# Substitutions in a minibinder against S-adenosylmethionine decarboxylase proenzyme

The target is S-adenosylmethionine decarboxylase proenzyme from Bacteria candidate phyla.

Target sequence: MREQALGRHLIVEVFDADPSLLNDAQALEQLLLDAARAAHATVIQSVFHQFSPYGVSGVVVIAESHLAIHTWPEYGYAAIDIFTCGPKMDLDAAIEVIRAGLGGRIFQIEIRRGQGVQSFQCAVGA

Starting sequence of the 69-residue minibinder: SEEEAKKIIESWIEEGKEFMERVFEAAMKLSPDKEYAINQIIEHVGEGVGLFISMKIRRLLKKLEEEEQ

Predicted starting complex, target first:
Amino acid sequence: MREQALGRHLIVEVFDADPSLLNDAQALEQLLLDAARAAHATVIQSVFHQFSPYGVSGVVVIAESHLAIHTWPEYGYAAIDIFTCGPKMDLDAAIEVIRAGLGGRIFQIEIRRGQGVQSFQCAVGA
Amino acid sequence: SEEEAKKIIESWIEEGKEFMERVFEAAMKLSPDKEYAINQIIEHVGEGVGLFISMKIRRLLKKLEEEEQ
Repeated sequence: MREQALGRHLIVEVFDADPSLLNDAQALEQLLLDAARAAHATVIQSVFHQFSPYGVSGVVVIAESHLAIHTWPEYGYAAIDIFTCGPKMDLDAAIEVIRAGLGGRIFQIEIRRGQGVQSFQCAVGA
Repeated sequence: SEEEAKKIIESWIEEGKEFMERVFEAAMKLSPDKEYAINQIIEHVGEGVGLFISMKIRRLLKKLEEEEQ
């Protein structure tokens, strides 16, 4: 297959995770930053918010797009998505960091976005 | 109470709005020629926030029903 995908979108669901961790915005921010580093992403900025009384939403903006998380501590559940338009990211390494950090059961699907598109403006820098 | 629930829902909506404004500002630190990457951030983070808030609202409404029984 020589056709180039413009982006890889990994959808990750985590079940039976520790509710205390899922309600800890600082810990989740560190976890996603570690996942981004393991995937060799260039981190631009992270934005995390602790919802009252519980639940976290966050994003790590990377040069190639993002890693995002939304948590429901009351269900032990987190929804994570990782989008990259660069070929250099090691998504398996990112998943392993998330798995080790959250525990629980992980279900994942990768979607290849923009397969066959002639032009695409997701380039890093220059 | 119903009055308390309304105030809680309104606060979640405001929290979501403020979060998305911060997300937008962060996404705009990517150069303007990375429109696709910026759009993916806004789309998928926004979708997650919407689902997140709607599920919180549903749980709150279920608790109100239980209190009335």

All structures and binding effects are computational predictions, not experimental measurements.

## 1. Mutant K34H/I41N

If the binder acquires K34H/I41N, the complex is predicted to be less stable. In the starting design, loop residue K34 rests against target A123, and I41 in helix 2 sits against target V61, S65 and H66. The mutant cannot be placed reliably on the target, so its contacts are unknown. A polar amide may suit the partly nonpolar site of I41 poorly, but the two effects cannot be separated. The starting design remains the parent sequence.

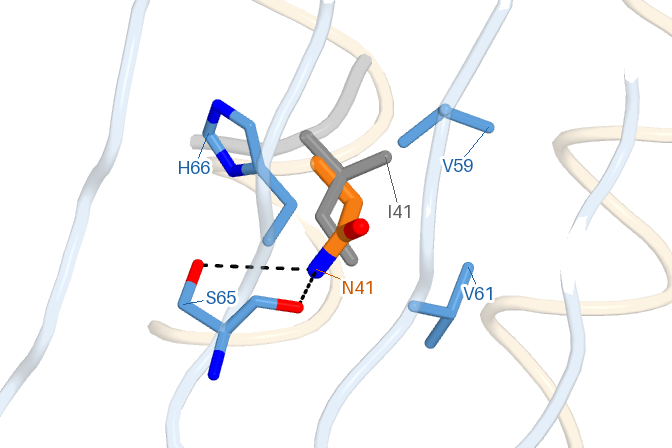
Binder substitution I41N beside target V59, V61, S65 and H66, with the old side chain gray, the new one orange and target residues blue. In every panel, a dashed line is a polar contact in that particular model; the description keeps to bonds found in a majority of the models.

## 2. Mutant G48E

Compared with the parent sequence, G48E is predicted to bind better. G48 in helix 2 only grazes target H70, whereas glutamate lies against that histidine and hydrogen bonds to it. Binder F52 also gains contact with target H70. These gains appear to outweigh the nearby negative charge of target D81 and the loss of a hydrogen bond from the binder's A37 backbone to target S65. G48E is carried forward.

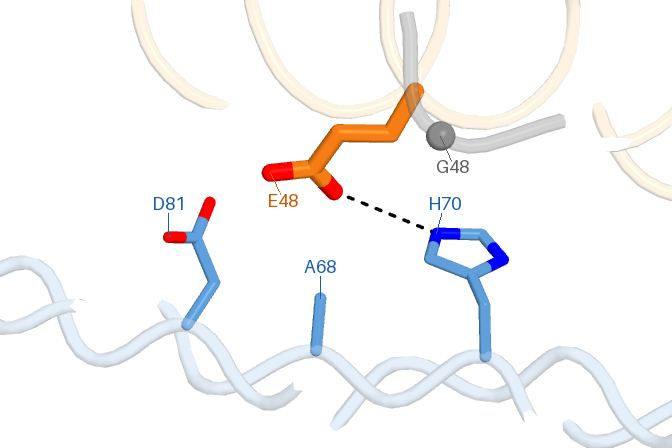
Binder substitution G48E with target A68, H70 and D81.

## 3. Mutant E15I/V49I

Once E15I/V49I is introduced, the predicted interaction weakens. E15 in helix 1 hydrogen bonds to target H49 and the backbone of target S52. Isoleucine preserves the packing against target H49 and F51 but can form neither bond. In helix 2, V49 only brushes target H70, while I49 reaches target F51. The added nonpolar contact may not repay the lost hydrogen bonds, and neither substitution is kept.

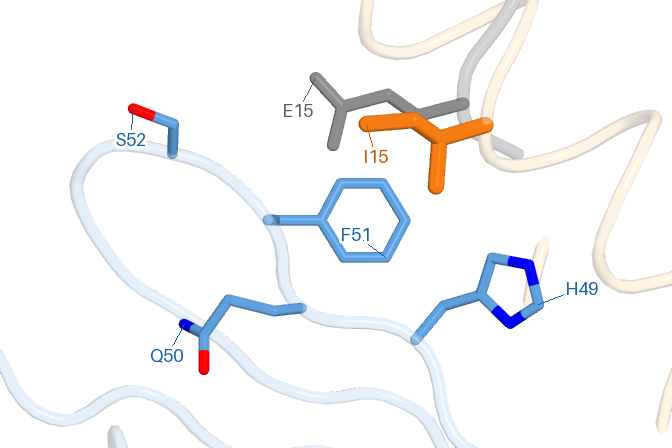
Binder substitution E15I with target H49, Q50, F51 and S52.

## 4. Mutant R22V/F52S

Assuming the binder acquires R22V/F52S, the complex is expected to be far less stable. R22 in helix 1 contacts target V47 and hydrogen bonds to the backbone of target F48. F52 in helix 2 nestles among target F51, G55, H70 and W72. No dependable binding geometry emerges for the mutant. Removing either the arginine's hydrogen bond or the aromatic packing could be responsible, and the parent sequence is unchanged.

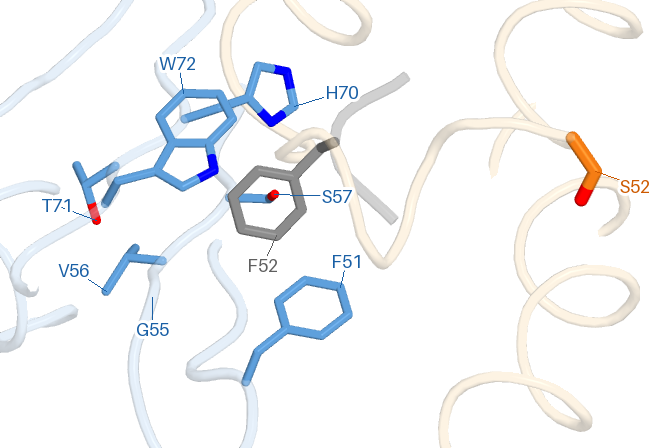
Binder substitution F52S, overlaid on the parent sequence's pose, with target F51, G55, H70, W72 and their neighbours.

## 5. Mutant E15Q

Relative to the parent sequence, E15Q is predicted to bind less well. Glutamine retains the hydrogen bond to target H49 and the packing against target H49 and F51, but loses the bond to the target S52 backbone. Binder F52 also loses contact with target H70. These losses may explain the cost of replacing a carboxylate with a similarly sized amide. The mutant is not retained.

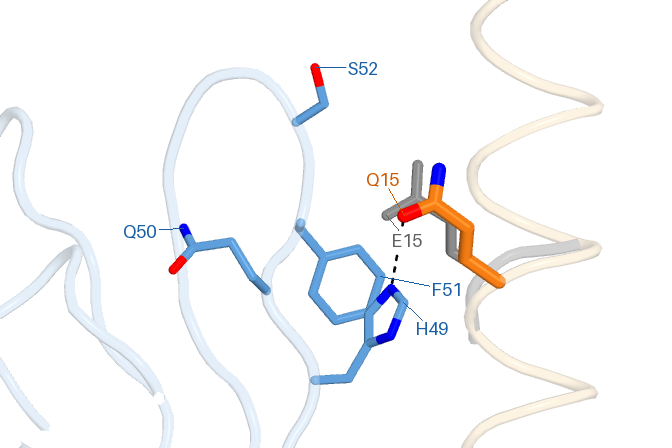
Binder substitution E15Q with target H49, Q50, F51 and S52.

## 6. Mutant E15Q/H44I

Once E15Q/H44I is introduced, the modelled interaction strengthens. Q15 again lacks the bond to the target S52 backbone. H44 in helix 2 makes only marginal contact with target H66, F83 and R113, whereas I44 packs against target H9, H66 and F83. Because E15Q alone is unfavorable in the same background, the gain is attributable to H44I, whose branched, nonpolar side chain probably fits these rings better. Both substitutions enter the parent sequence.

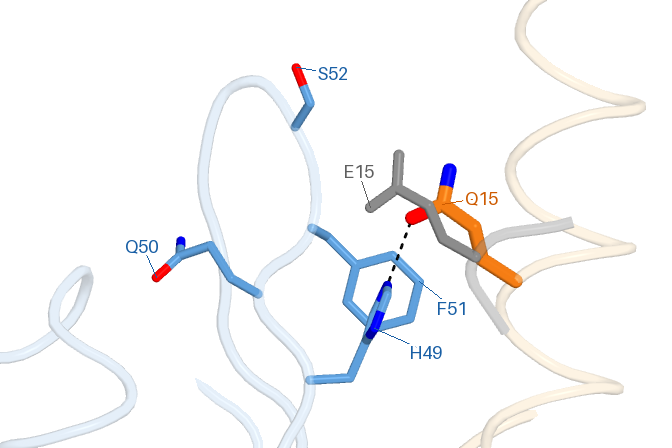
Binder substitution E15Q in the double mutant, with target H49, Q50, F51 and S52.

## 7. Mutant A37M/R59Y

If the binder acquires A37M/R59Y, the complex is predicted to be less stable. Early in helix 2, A37 contacts target S65, and methionine extends this to target E64 and C85. However, binder Y36 loses contact with target F83 and C85, as does binder I41 with target V61. Farther along the helix, Y59 lies against target E74 and Y75 but lacks the arginine's hydrogen bond to Y75. Either set of losses could matter, and neither substitution is kept.

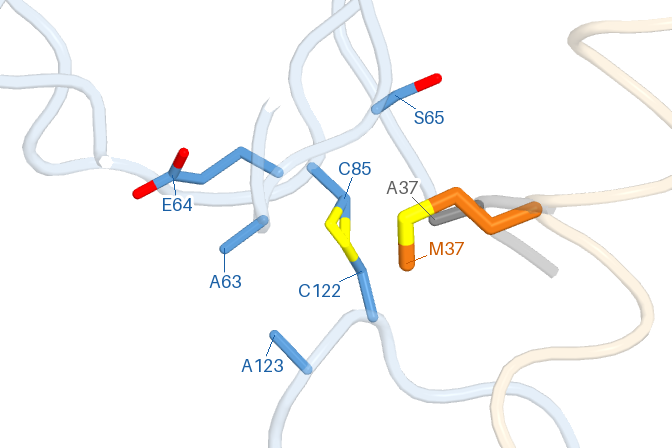
Binder substitution A37M with target A63, E64, S65, C85, C122 and A123.

## 8. Mutant V49I/R59Y

Against the parent sequence, V49I/R59Y gives poorer predicted binding. I49 again reaches target F51, while binder K56 loses contact with that ring. Y59 again replaces a hydrogen bond to target Y75 with packing alone. The recurrence suggests that this target loop prefers a flexible, positively charged partner, although V49I also appears in an earlier unfavorable mutant and may share the cost. The parent sequence stands.

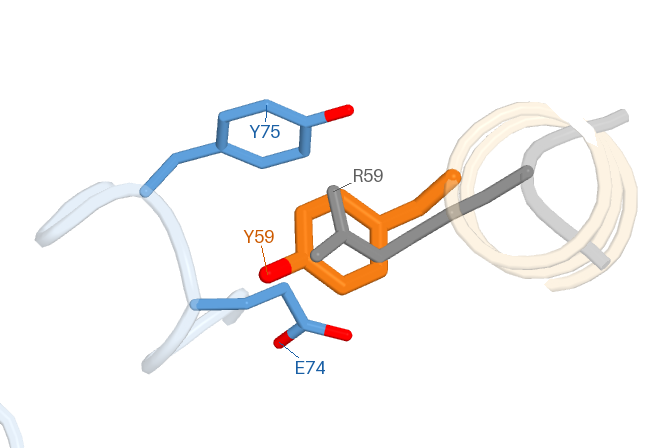
Binder substitution R59Y with target E74 and Y75.

## 9. Mutant W12L/A37M

With W12L/A37M introduced, the predicted interaction persists at about the same strength. W12 in helix 1 hydrogen bonds to the target S52 backbone, whereas leucine only skims that loop. Binder Q15 gains a bond to the same target residue's backbone, which may compensate. M37 again adds contact with target E64 and C85, accompanied by the same losses at binder Y36 and I41. The mutant is not carried forward.

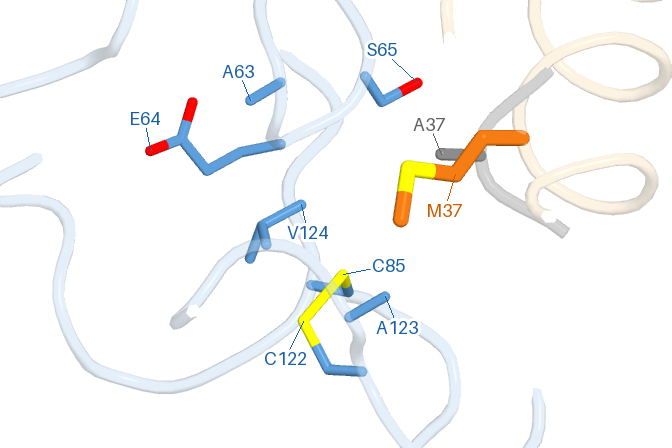
Binder substitution A37M with target A63, E64, S65, C85 and C122 to V124.

## 10. Mutant V49L/R59K

Assuming the binder acquires V49L/R59K, the complex is expected to be about as stable as before. L49 contacts target F51 and H70, where valine scarcely reaches the histidine. K59 gives up the arginine's hydrogen bond to target Y75 but forms a salt bridge with target E74. The contrast with the R59Y mutants is consistent with a role for positive charge, although the accompanying substitutions differ. The parent sequence is unchanged.

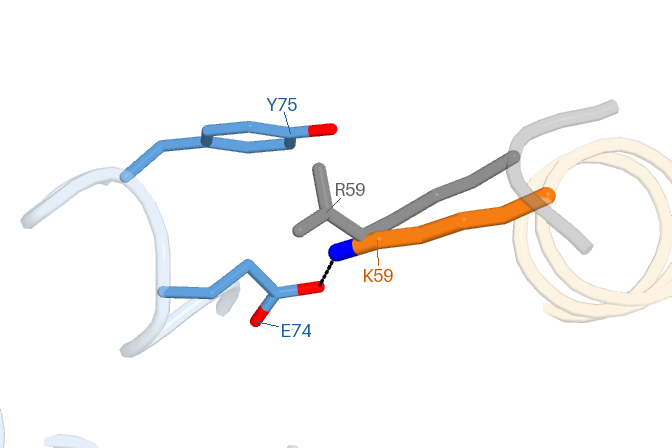
Binder substitution R59K with target E74 and Y75.

## 11. Mutant E48L

Compared with the parent sequence, E48L is predicted to bind far worse. Leucine still rests against target H70 and removes the like charge near target D81, but it cannot hydrogen bond to the histidine. Contacts from binder Y36 to target F120 and from binder K56 to target F51 also disappear. Since both glycine and leucine fare worse than glutamate, the polar interaction probably matters more than bulk alone. E48 is retained.

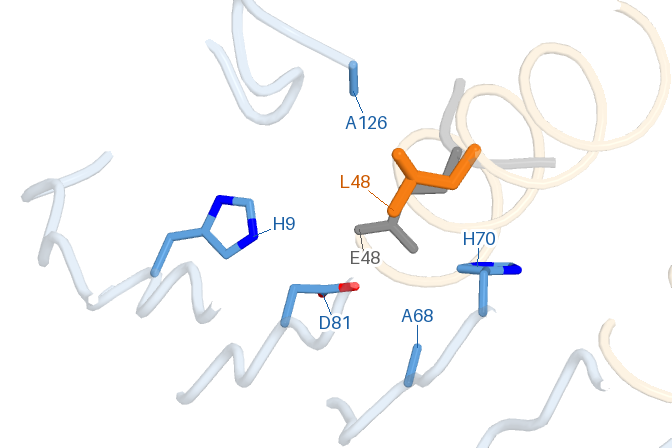
Binder substitution E48L with target H9, A68, H70, D81 and A126.

## 12. Mutant F19V/I44Y

Once F19V/I44Y is introduced, the computed interaction weakens. F19 in helix 1 spans two target strands, covering V47 to H49 and S57 to V59, whereas valine reaches only target H49. Y44 keeps contact with target H9 and F83 and trades target H66 for packing and a hydrogen bond with target R113. The lost coverage of the sheet is a plausible cause, though the substitutions are not tested separately. Neither is kept.

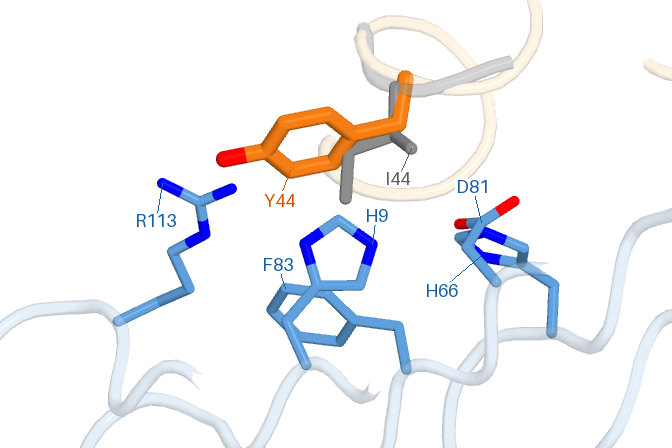
Binder substitution I44Y with target H9, H66, D81, F83 and R113.

## 13. Mutant Y36D/A37M

If the binder acquires Y36D/A37M, the complex is predicted to be more stable. Y36 in helix 2 lies against target F83, C85 and F120, while the smaller aspartate contacts target S119 instead. M37 keeps the alanine's contact with target S65 and adds target E64, and binder I41 loses target V61.

These contacts do not readily explain the gain. Neither earlier A37M mutant improves on its parent sequence, and both retain Y36, so methionine may benefit from a smaller neighbour, or aspartate may help independently. Both substitutions enter the parent sequence.

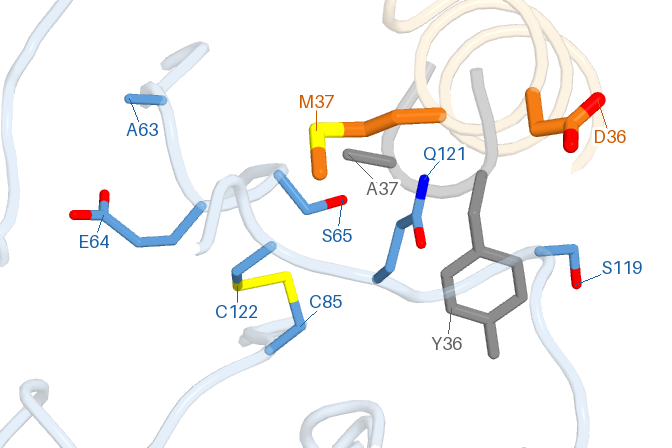
Binder substitutions Y36D/A37M with target A63, E64, S65, C85, S119, Q121 and C122.

## 14. Mutant R59Y/E65K

Relative to the parent sequence, R59Y/E65K gives poorer predicted binding. Here R59 forms both a salt bridge with target E74 and a hydrogen bond to target Y75, while tyrosine merely rests against Y75. Binder position 65 makes no persistent target contact with either side chain. Loss of the arginine's polar contacts is the likelier cause, even though binder K56 takes up a salt bridge with target E74. The mutant is not retained.

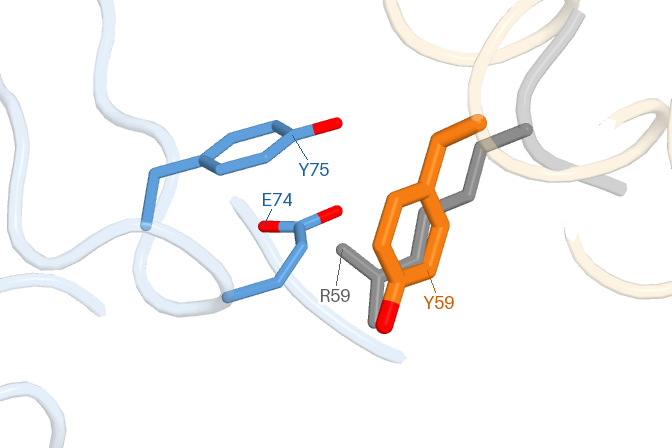
Binder substitution R59Y beside target E74 and Y75.

## 15. Mutant R22F/Q40L

Once R22F/Q40L is introduced, the predicted interaction weakens sharply. F22 stays against target V47 but loses the arginine's hydrogen bond to the target F48 backbone. In helix 2, Q40 contacts target F83 and F120, whereas L40 keeps only F83. New contacts from binder K34 to target A123 and from binder M37 to target F120 and C122 apparently do not compensate. Both mutants lacking R22 fare far worse, which suggests that its hydrogen bond matters, although each carries a second substitution. The parent sequence stands.

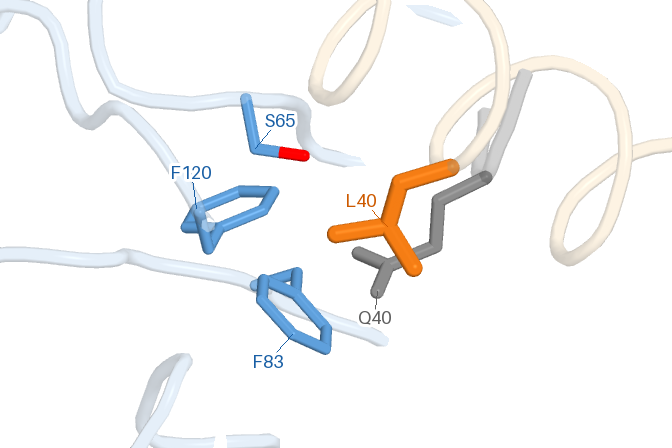
Binder substitution Q40L with target S65, F83 and F120.

## 16. Mutant W12L/K62R

Assuming the binder acquires W12L/K62R, the complex is expected to remain about as stable. L12 again loses the tryptophan's hydrogen bond to the target S52 backbone, and binder Q15 again supplies one, possibly offsetting the loss. Binder K56 shifts its hydrogen bond from the backbone of target Y54 to that of target T71. Neither K62 nor R62 in helix 2 engages the target consistently. Neither substitution is kept.

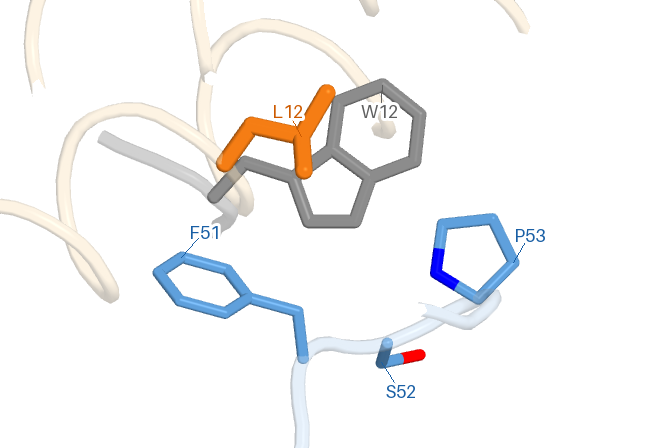
Binder substitution W12L with target F51, S52 and P53.

## Final design and interface preferences

The best design is mutant 13, which carries E15Q/Y36D/A37M/H44I/G48E relative to the start. It is predicted to bind far better than the starting design, and its interface is modelled with confidence.

Final sequence: SEEEAKKIIESWIEQGKEFMERVFEAAMKLSPDKEDMINQIIEIVGEEVGLFISMKIRRLLKKLEEEEQ

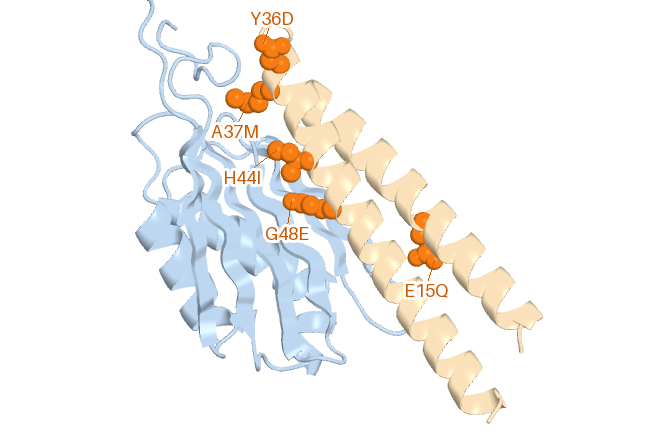
The whole final complex, with the target pale blue, the binder pale orange and side chains that differ from the start as orange spheres.

The predictions favor a binder whose two helices cover the target's strands with nonpolar side chains while preserving specific polar contacts. The clearest preferences are glutamate at binder position 48, hydrogen bonded to target H70, and isoleucine at position 44, against target H66 and F83. Aspartate at binder position 36 and methionine at 37 are favored as a pair, beside the target loops bearing S119 and E64.

Less direct evidence, from double mutants, favors large aromatic side chains at binder positions 19 and 52, the first spanning the target sheet and the second meeting target F51 and W72. It also favors arginine at binder position 22, for the target F48 backbone, and a positive side chain at 59, for target E74. Binder position 15 appears to suit a hydrogen-bonding partner for target H49. Glutamate outperforms glutamine there in the only direct comparison, although the final design carries glutamine.

Binder positions 12 and 62 appear tolerant of the substitutions tested. The predictions disfavor mutants that shrink binder F19 or F52, place asparagine at 41, or put tyrosine at 59. They also argue against trading hydrogen bonds for nonpolar packing at binder positions 15, 22 and, most clearly, 48.